The starting design is a 126-residue nanobody set against a probable molybdenum cofactor guanylyltransferase from Paenibacillus. All structures and binding outcomes here are computed predictions, and none comes from an assay.

Target sequence: MNLCGVILAGGMNRRMGGQPKALLERNGRTFLELQLEEMALLCRERIIVTNEPERYEAALGRVKGDVQVIRDLRPGAGPLAGMQAALHAAASDLLWIIGCDMPCISAEAAAVLAQLRAETDAEAAIAQIGGRLHPLHGVYHRRCLPQLEAMLAEDERRLMRLFDRINWRAAEEAVFESAGVGLGFVQNINDPAQYAALERQDQNEHKYDGFR

Starting nanobody: QVQLVESGGGLVQAGGSLRLSCAASGRTSSLFFMGWFRQAPGKEREIVGAIFNGVGYPYYADSVRGRVTISRDYAQNTVYLQMNSLKPEDTAVYYCAALERAGGRGMFEADEYDYWGQGTQVTVSS

Numbering runs sequentially along each chain, not by an antibody scheme. All three binder loops meet the target. In CDR1, Phe32 lies against target Leu41 and Glu108, and Phe33 against Leu41 and Leu42. In CDR2, Phe52, Val55 and Tyr57 cover the target helix carrying Ala107, Ala111 and Ala114, while Pro58 reaches the target's N-terminus. In CDR3, Met107 and Phe108 rest on the target stretch from Leu42 to Arg44, and Arg101 and Glu112 make salt bridges.

## Design 1: position 106

The first mutation is glycine 106 to asparagine in CDR3, where the glycine only grazes target Ala40 and Leu41. With asparagine in place, the binder is predicted to roughly match the starting design, which remains the working design. Asn106 sits just as lightly. Binder Arg105 gains a backbone hydrogen bond to target Leu41, but Phe33 and Met107 come off Leu42 and Pro58 loses its backbone bond to Met1, so the changes may cancel.

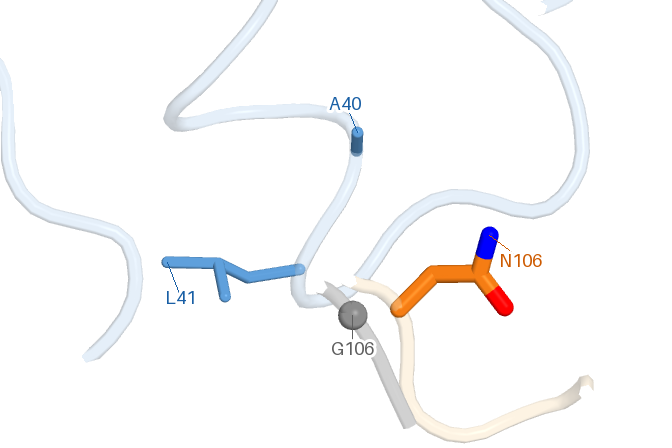
Glycine 106 to asparagine near target Ala40 and Leu41, with the old side chain gray, the new one orange and target residues blue. Here and below, any dashes link polar atoms that lie close in one sampled model; a bond that most other predictions lack is treated as absent in the text.

## Design 2: positions 54, 106 and 112

Glycine 106 to asparagine now comes with glycine 54 to lysine and glutamate 112 to serine. Gly54 in CDR2 skims target Ala179, and Glu112 pairs with target Lys64. Predicted binding improves, and this becomes the working design. Asn106 settles against target Leu41, Lys54 brushes Glu108 and Ala179, and Ser112 makes no lasting contact. The Lys64 salt bridge thus looks dispensable. Asn106 alone was neutral, so the other mutations probably matter, but their shares are unknown.

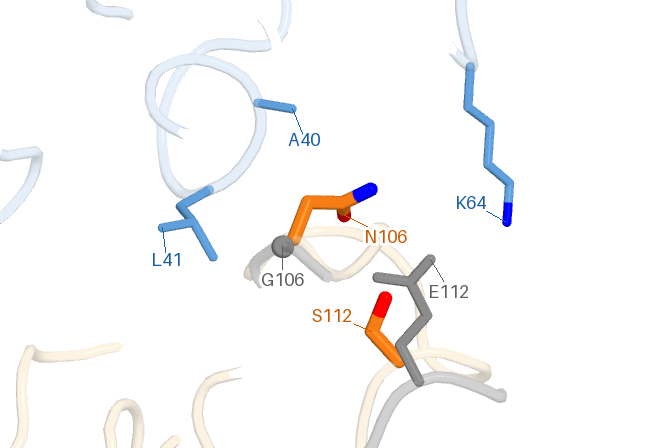
Glycine 106 to asparagine and glutamate 112 to serine, with target Ala40, Leu41 and Lys64.

## Design 3: positions 52, 106 and 107

Here we have phenylalanine 52 to leucine, asparagine 106 to isoleucine and methionine 107 to arginine. Phe52 spans target Leu42, Ala107, Glu108 and Ala111. Asn106 touches Leu41, and Met107 rests on Leu42 while bonding backbone to backbone with Leu41. According to the prediction, this variant binds worse than the working design. Leu52 keeps only Glu108, Ile106 turns to Lys64, and Arg107 trades the Leu41 bond for one to the Leu42 backbone. Binder Phe108 also leaves Leu42 and Cys43, so disturbed CDR3 packing is a plausible cause.

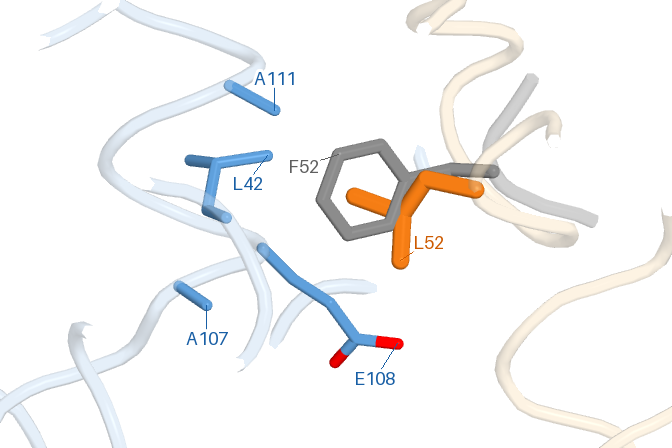
Phenylalanine 52 to leucine, with target Leu42, Ala107, Glu108 and Ala111.

## Design 4: positions 52 and 99

Phenylalanine 52 to valine replaces the same broadly contacting ring, alongside leucine 99 to lysine at a CDR3 position with no stable target contact. I'd call the pair a predicted winner, and both are carried forward. Val52 touches only target Ala111, and Lys99 just reaches Leu41. Meanwhile binder Phe33 recovers Leu42 and Arg101 recovers its salt bridge to Glu108, contacts that had lapsed in design 2. A smaller residue at 52 may let its neighbours seat better, though Lys99 could also be responsible.

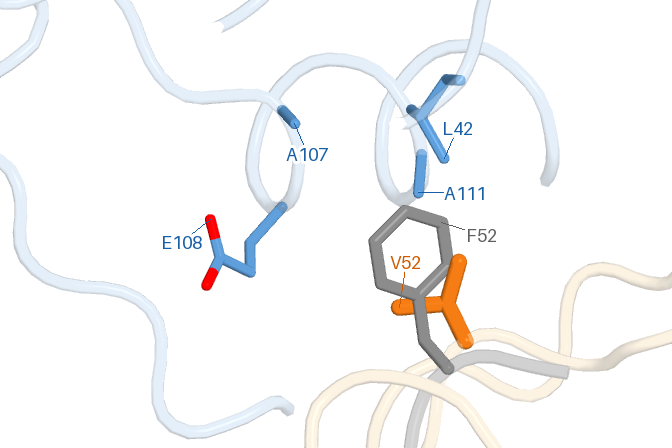
Phenylalanine 52 to valine, with target Leu42, Ala107, Glu108 and Ala111.

## Design 5: position 105

Arginine 105 to glycine removes a long CDR3 side chain from a position only loosely touching target Ala40 and Leu41. The computed call is a gain in binding, so the glycine stays. Local contacts hardly change, but binder Tyr57 leaves target Gln115, lies against Ala111 and hydrogen-bonds to the Met1 backbone. Glycine allows backbone angles that other residues resist, which may help CDR3 settle.

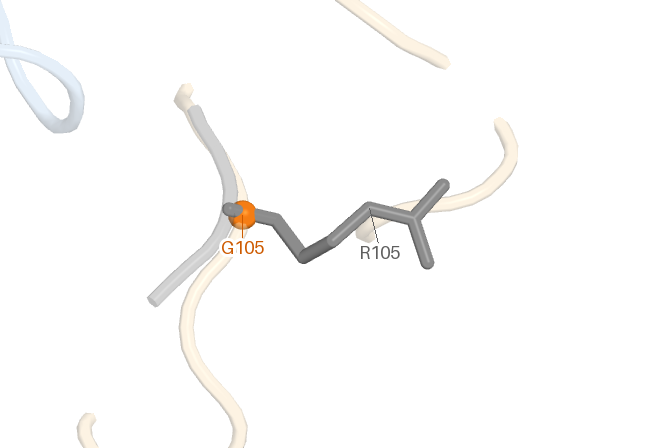
Arginine 105 to glycine, with no target residue close enough to draw.

## Design 6: position 57

Tyrosine 57 to asparagine replaces the CDR2 ring that covers target Ala111 and Ala114 and bonds to the Met1 backbone. With this mutation, the model has the binder underperforming the working design. Asn57 touches Met1 and Gln115 but loses the hydrogen bond and the alanines. Alanines leave a shallow, nonpolar helix face, which a flat ring probably covers better than a short amide.

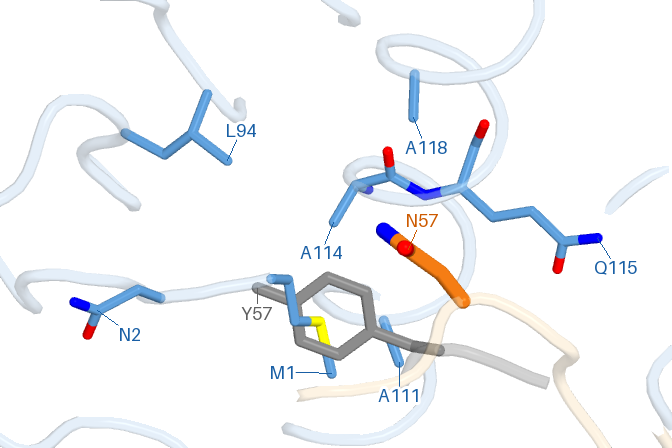
Tyrosine 57 to asparagine, with target residues including Met1, Ala111, Ala114 and Gln115.

## Design 7: position 58

Next door is proline 58 to threonine. The proline by now makes only glancing contact with target Met1 and Gln115. The predicted verdict is improved binding, and Thr58 joins the working design. It has no persistent target contact, so the contacts don't explain the gain. Releasing proline's backbone constraint beside Tyr57 is one possibility.

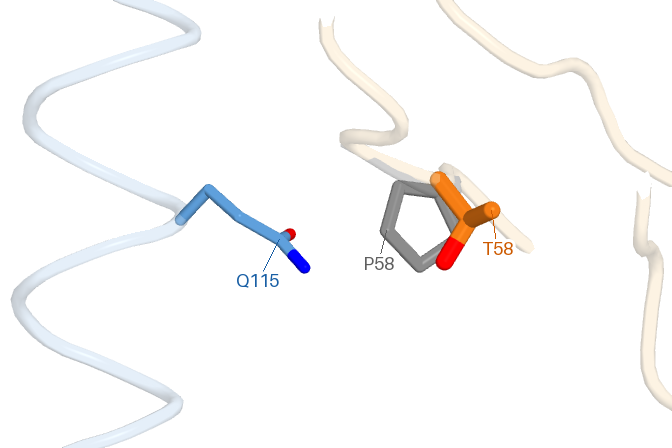
Proline 58 to threonine, with target Gln115.

## Design 8: positions 59 and 105

This design combines tyrosine 59 to glutamine with glycine 105 to tryptophan. Tyr59 in CDR2 hydrogen-bonds to target Arg44, while Gly105 skims Ala40 and Leu41. The variant is predicted to bind less well than the working design. Gln59 bonds instead to the backbones of target Leu3 and Leu42, and Trp105 lies against Ala40 and Lys64. These new contacts apparently fail to repay the loss of the Arg44 bond, the glycine's freedom, or both.

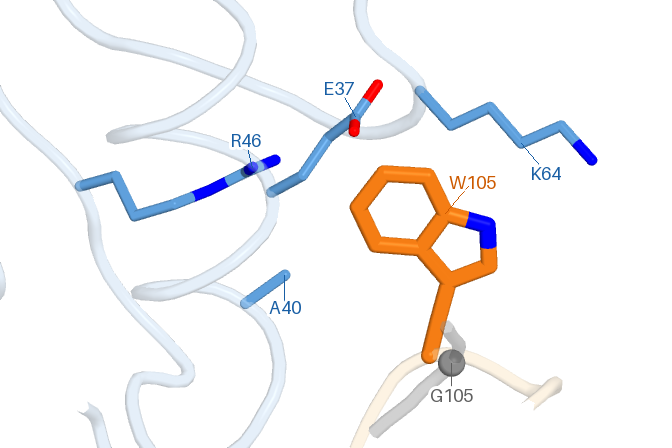
Glycine 105 to tryptophan, with target Glu37, Ala40, Arg46 and Lys64.

## Design 9: positions 55, 104 and 108

The mutations are valine 55 to isoleucine, glycine 104 to valine and phenylalanine 108 to serine. Val55 sits on target Ala111 and Val112, Gly104 grazes Leu41, and Phe108 lies across Leu42, Cys43 and Arg44. I'd call this set a heavy loser in predicted binding. Ile55 extends to target Glu108 and Val181, but Val104 and Ser108 make only faint contact. Binder Phe33 loses Leu41 and Leu42, and Tyr59 loses its Arg44 bond. I suspect the missing ring, though it isn't isolated here.

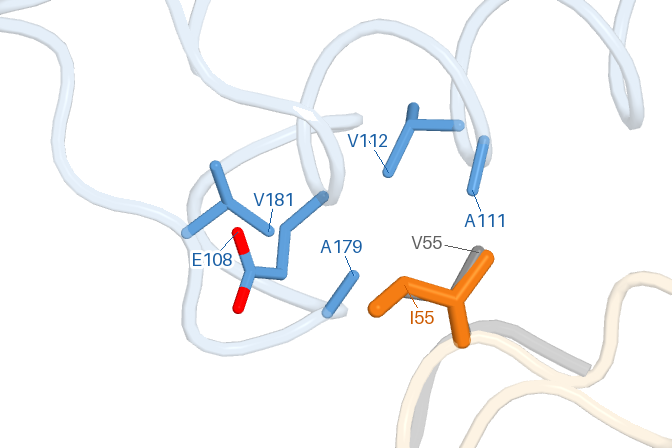
Valine 55 to isoleucine, with target Glu108, Ala111, Val112, Ala179 and Val181.

## Design 10: position 59

Tyrosine 59 to valine changes only the residue that hydrogen-bonds to target Arg44. The predicted call for binding is a loss. Val59 is short, has no polar group and merely brushes target Met1. Glutamine also missed Arg44, so tyrosine's reach and hydroxyl both seem useful.

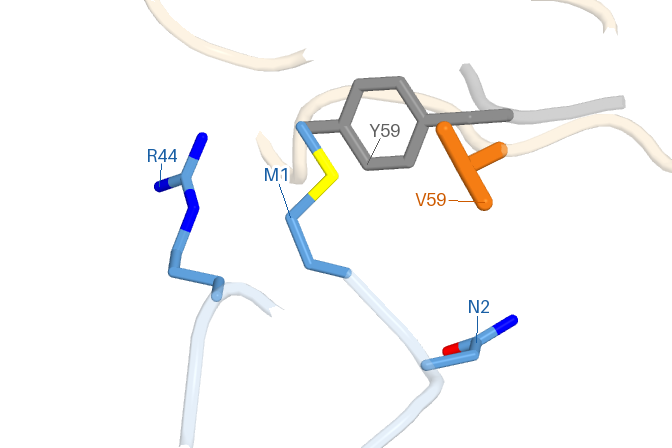
Tyrosine 59 to valine, with target Met1, Asn2 and Arg44.

## Design 11: positions 33 and 101

Phenylalanine 33 to lysine is paired with arginine 101 to tyrosine. Phe33 covers target Leu41 and Leu42, and Arg101 bridges to target Glu38 and Glu108. With these in place, the binder is expected to fall far short of the working design. Lys33 bonds to the Leu41 backbone and Tyr101 to Glu108, which binder Lys54 now also pairs with. However, Asn106, Met107 and Phe108 all lose contacts with the leucines. Putting a charge beside a greasy patch while removing one from an acidic pair is probably a poor fit at both sites.

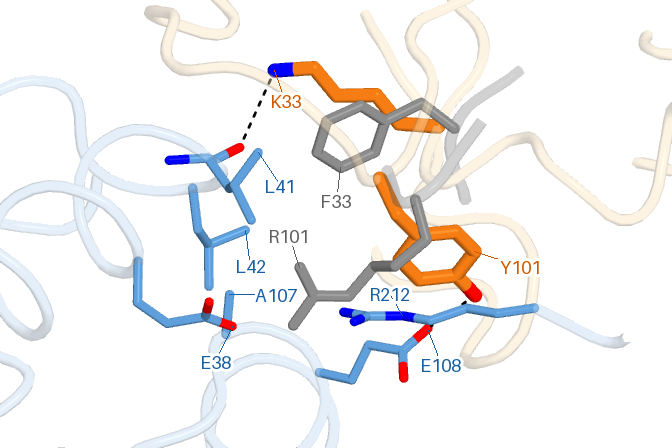
Arginine 101 to tyrosine and phenylalanine 33 to lysine, with target residues including Glu38, Leu41, Leu42 and Glu108.

## Design 12: position 107

Methionine 107 to valine shortens the side chain lying on target Leu42, at the residue whose backbone bonds to Leu41. Predicted binding worsens sharply. The backbone bond survives, but Val107 no longer reaches Leu42. That points to methionine's long, flexible, nonpolar side chain as important in its own right.

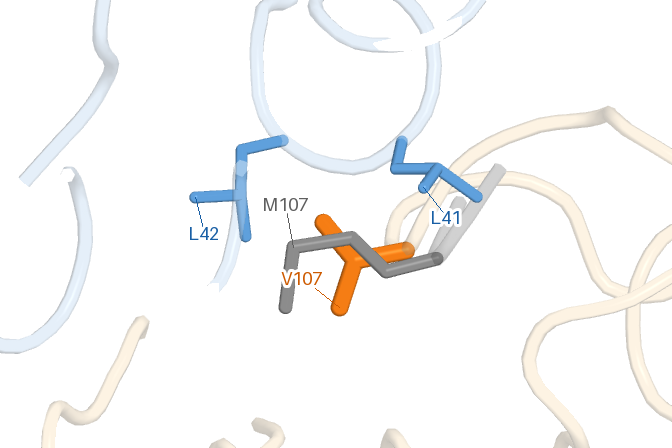
Methionine 107 to valine, with target Leu41 and Leu42.

## Design 13: positions 106 and 108

Asparagine 106 to isoleucine and phenylalanine 108 to serine replace the residues touching target Leu41 and the Leu42 to Arg44 stretch, respectively. According to the prediction, this variant binds far worse than the working design. Ile106 only grazes target Ala40, Ser108 holds nothing, and binder Met107 between them loses its backbone bond to Leu41. This part of CDR3 seems to grip as a unit.

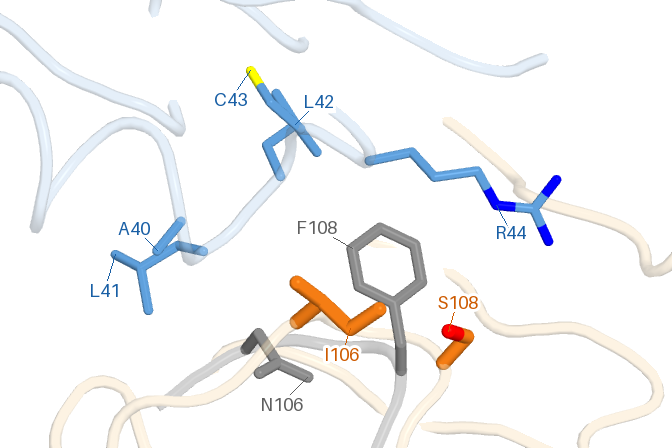
Phenylalanine 108 to serine and asparagine 106 to isoleucine, with target Ala40 through Arg44.

## Design 14: position 108

Phenylalanine 108 to leucine keeps a hydrophobic residue at the position facing target Leu42, Cys43 and Arg44. I'd call it a major loser for predicted binding. Leu108 retains only Arg44. Binder Met107 slips off Leu42, and Asn106 exchanges Leu41 for a bond to the Ala40 backbone. Hydrophobicity alone appears insufficient: the broad ring probably supports its neighbours too, which fits the serine designs.

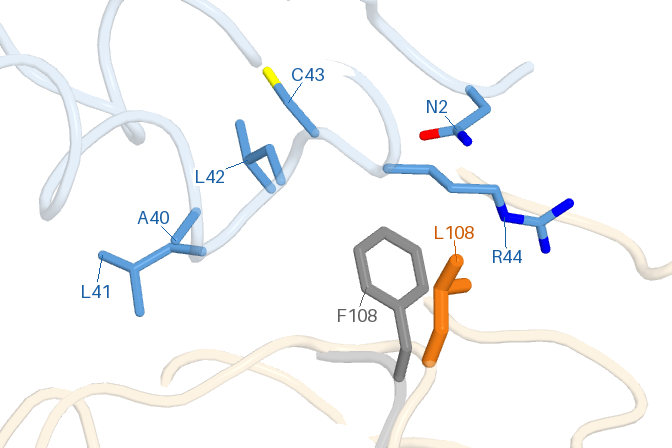
Phenylalanine 108 to leucine, with target Asn2 and Ala40 through Arg44.

## Design 15: positions 52, 105 and 107

This one makes valine 52 to leucine, glycine 105 to tyrosine and methionine 107 to isoleucine. Val52 touches target Ala111, Gly105 skims Ala40 and Leu41, and Met107 holds Leu41 and Leu42. The computed binding call is a loss. Leu52 moves to target Glu108, and Tyr105 rests on Ala40 and Lys64 while bonding to Arg46 and the Lys64 and Gly65 backbones. But Ile107 scarcely meets Leu41, and binder Phe33 and Asn106 let go of it. Contacts at the rim seem a poor exchange for the central leucines.

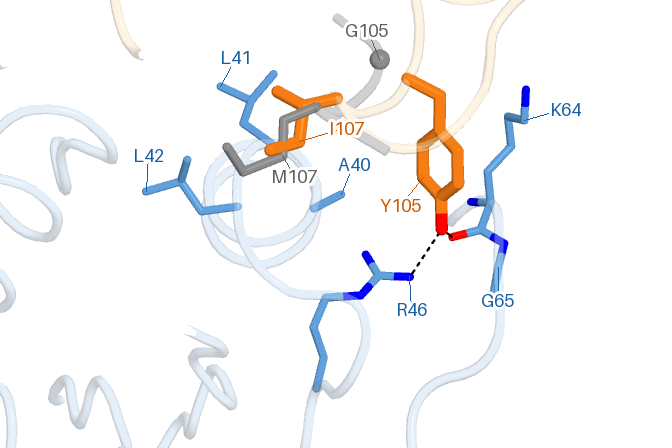
Glycine 105 to tyrosine and methionine 107 to isoleucine, with target Ala40, Leu41, Leu42, Arg46, Lys64 and Gly65.

## Design 16: position 105

Glycine 105 to asparagine adds a modest polar side chain at the light contact with target Ala40 and Leu41. With it in place, the binder is predicted to trail the working design. The contacts are essentially unchanged and offer no explanation. Since glycine also beat arginine here, I infer a preference of the loop's backbone.

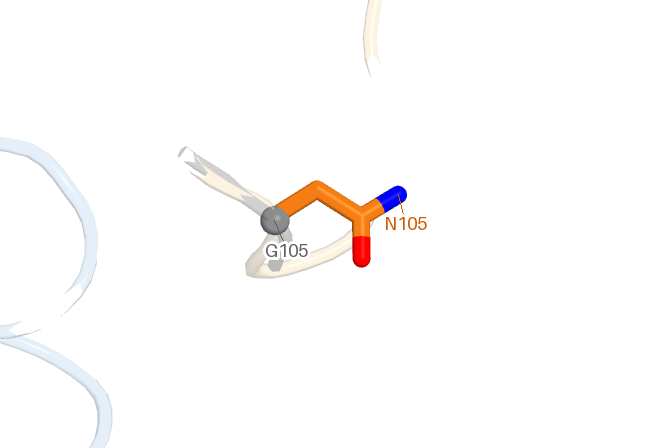
Glycine 105 to asparagine, with no target residue near enough to be shown.

## Design 17: positions 55 and 105

Valine 55 to methionine comes with glycine 105 to arginine. Val55 rests on target Ala111 and Val112, and Gly105 lies loosely by Ala40 and Leu41. The predicted verdict is much weaker binding. Met55 adds target Glu108 and Val181, Arg105 only brushes Leu41, and binder Met107 loses its backbone bond. Restoring the arginine reverses design 5 and probably explains part of the drop, while methionine's own effect is unresolved.

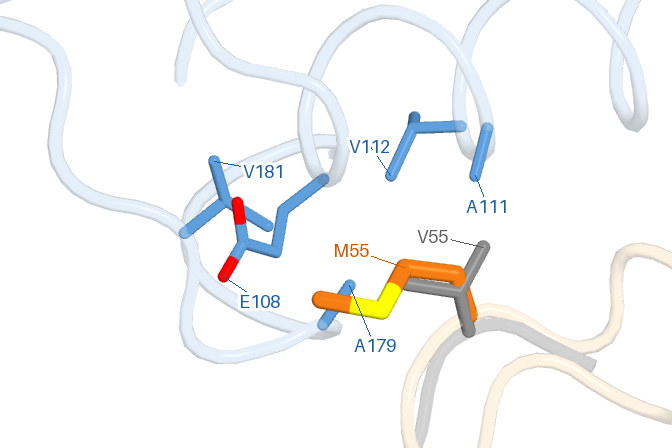
Valine 55 to methionine, with target Glu108, Ala111, Val112, Ala179 and Val181.

## What the target wants

The best overall is design 7, which carries Val52, Lys54, Thr58, Lys99, Gly105, Asn106 and Ser112. It is predicted to bind far better than the start, with a confidently modelled interface.

Final sequence: QVQLVESGGGLVQAGGSLRLSCAASGRTSSLFFMGWFRQAPGKEREIVGAIVNKVGYTYYADSVRGRVTISRDYAQNTVYLQMNSLKPEDTAVYYCAAKERAGGGNMFEADSYDYWGQGTQVTVSS

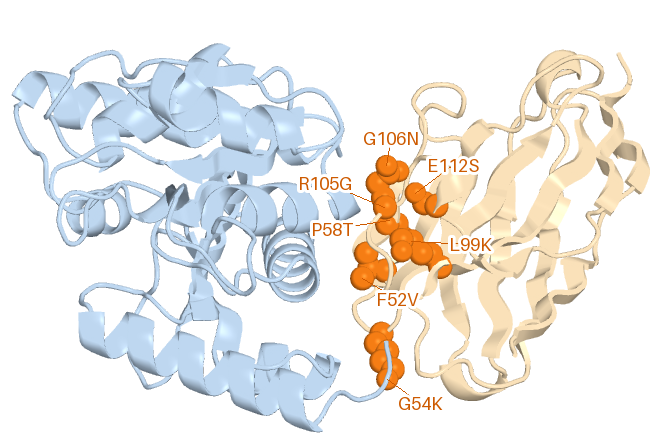
The whole final complex, target pale blue and binder pale orange, with side chains that differ from the start as orange spheres.

Above all, the predictions favor nonpolar cover over target Leu41 and Leu42. Binder Phe32 and Phe33 supply part of it, with Asn106 alongside. The clearest requirements are a long, flexible methionine at 107, backbone-bonded to Leu41, and an aromatic ring at 108 reaching across to Arg44.

On the target helix carrying Ala111, they favor Tyr57, with compact valines at 52 and 55, although neither valine was tested in isolation. Around this core, the favored polar contacts are binder Tyr59 to target Arg44 and binder Arg101 to target Glu38 and Glu108. Glycine at 105 and threonine in place of proline at 58 seem to help indirectly, perhaps through loop shape.

The predictions argue against shrinking binder residues 57, 59, 107 or 108, adding a side chain at 105, or seeking contacts near target Lys64 at the expense of the grip on Leu41 and Leu42.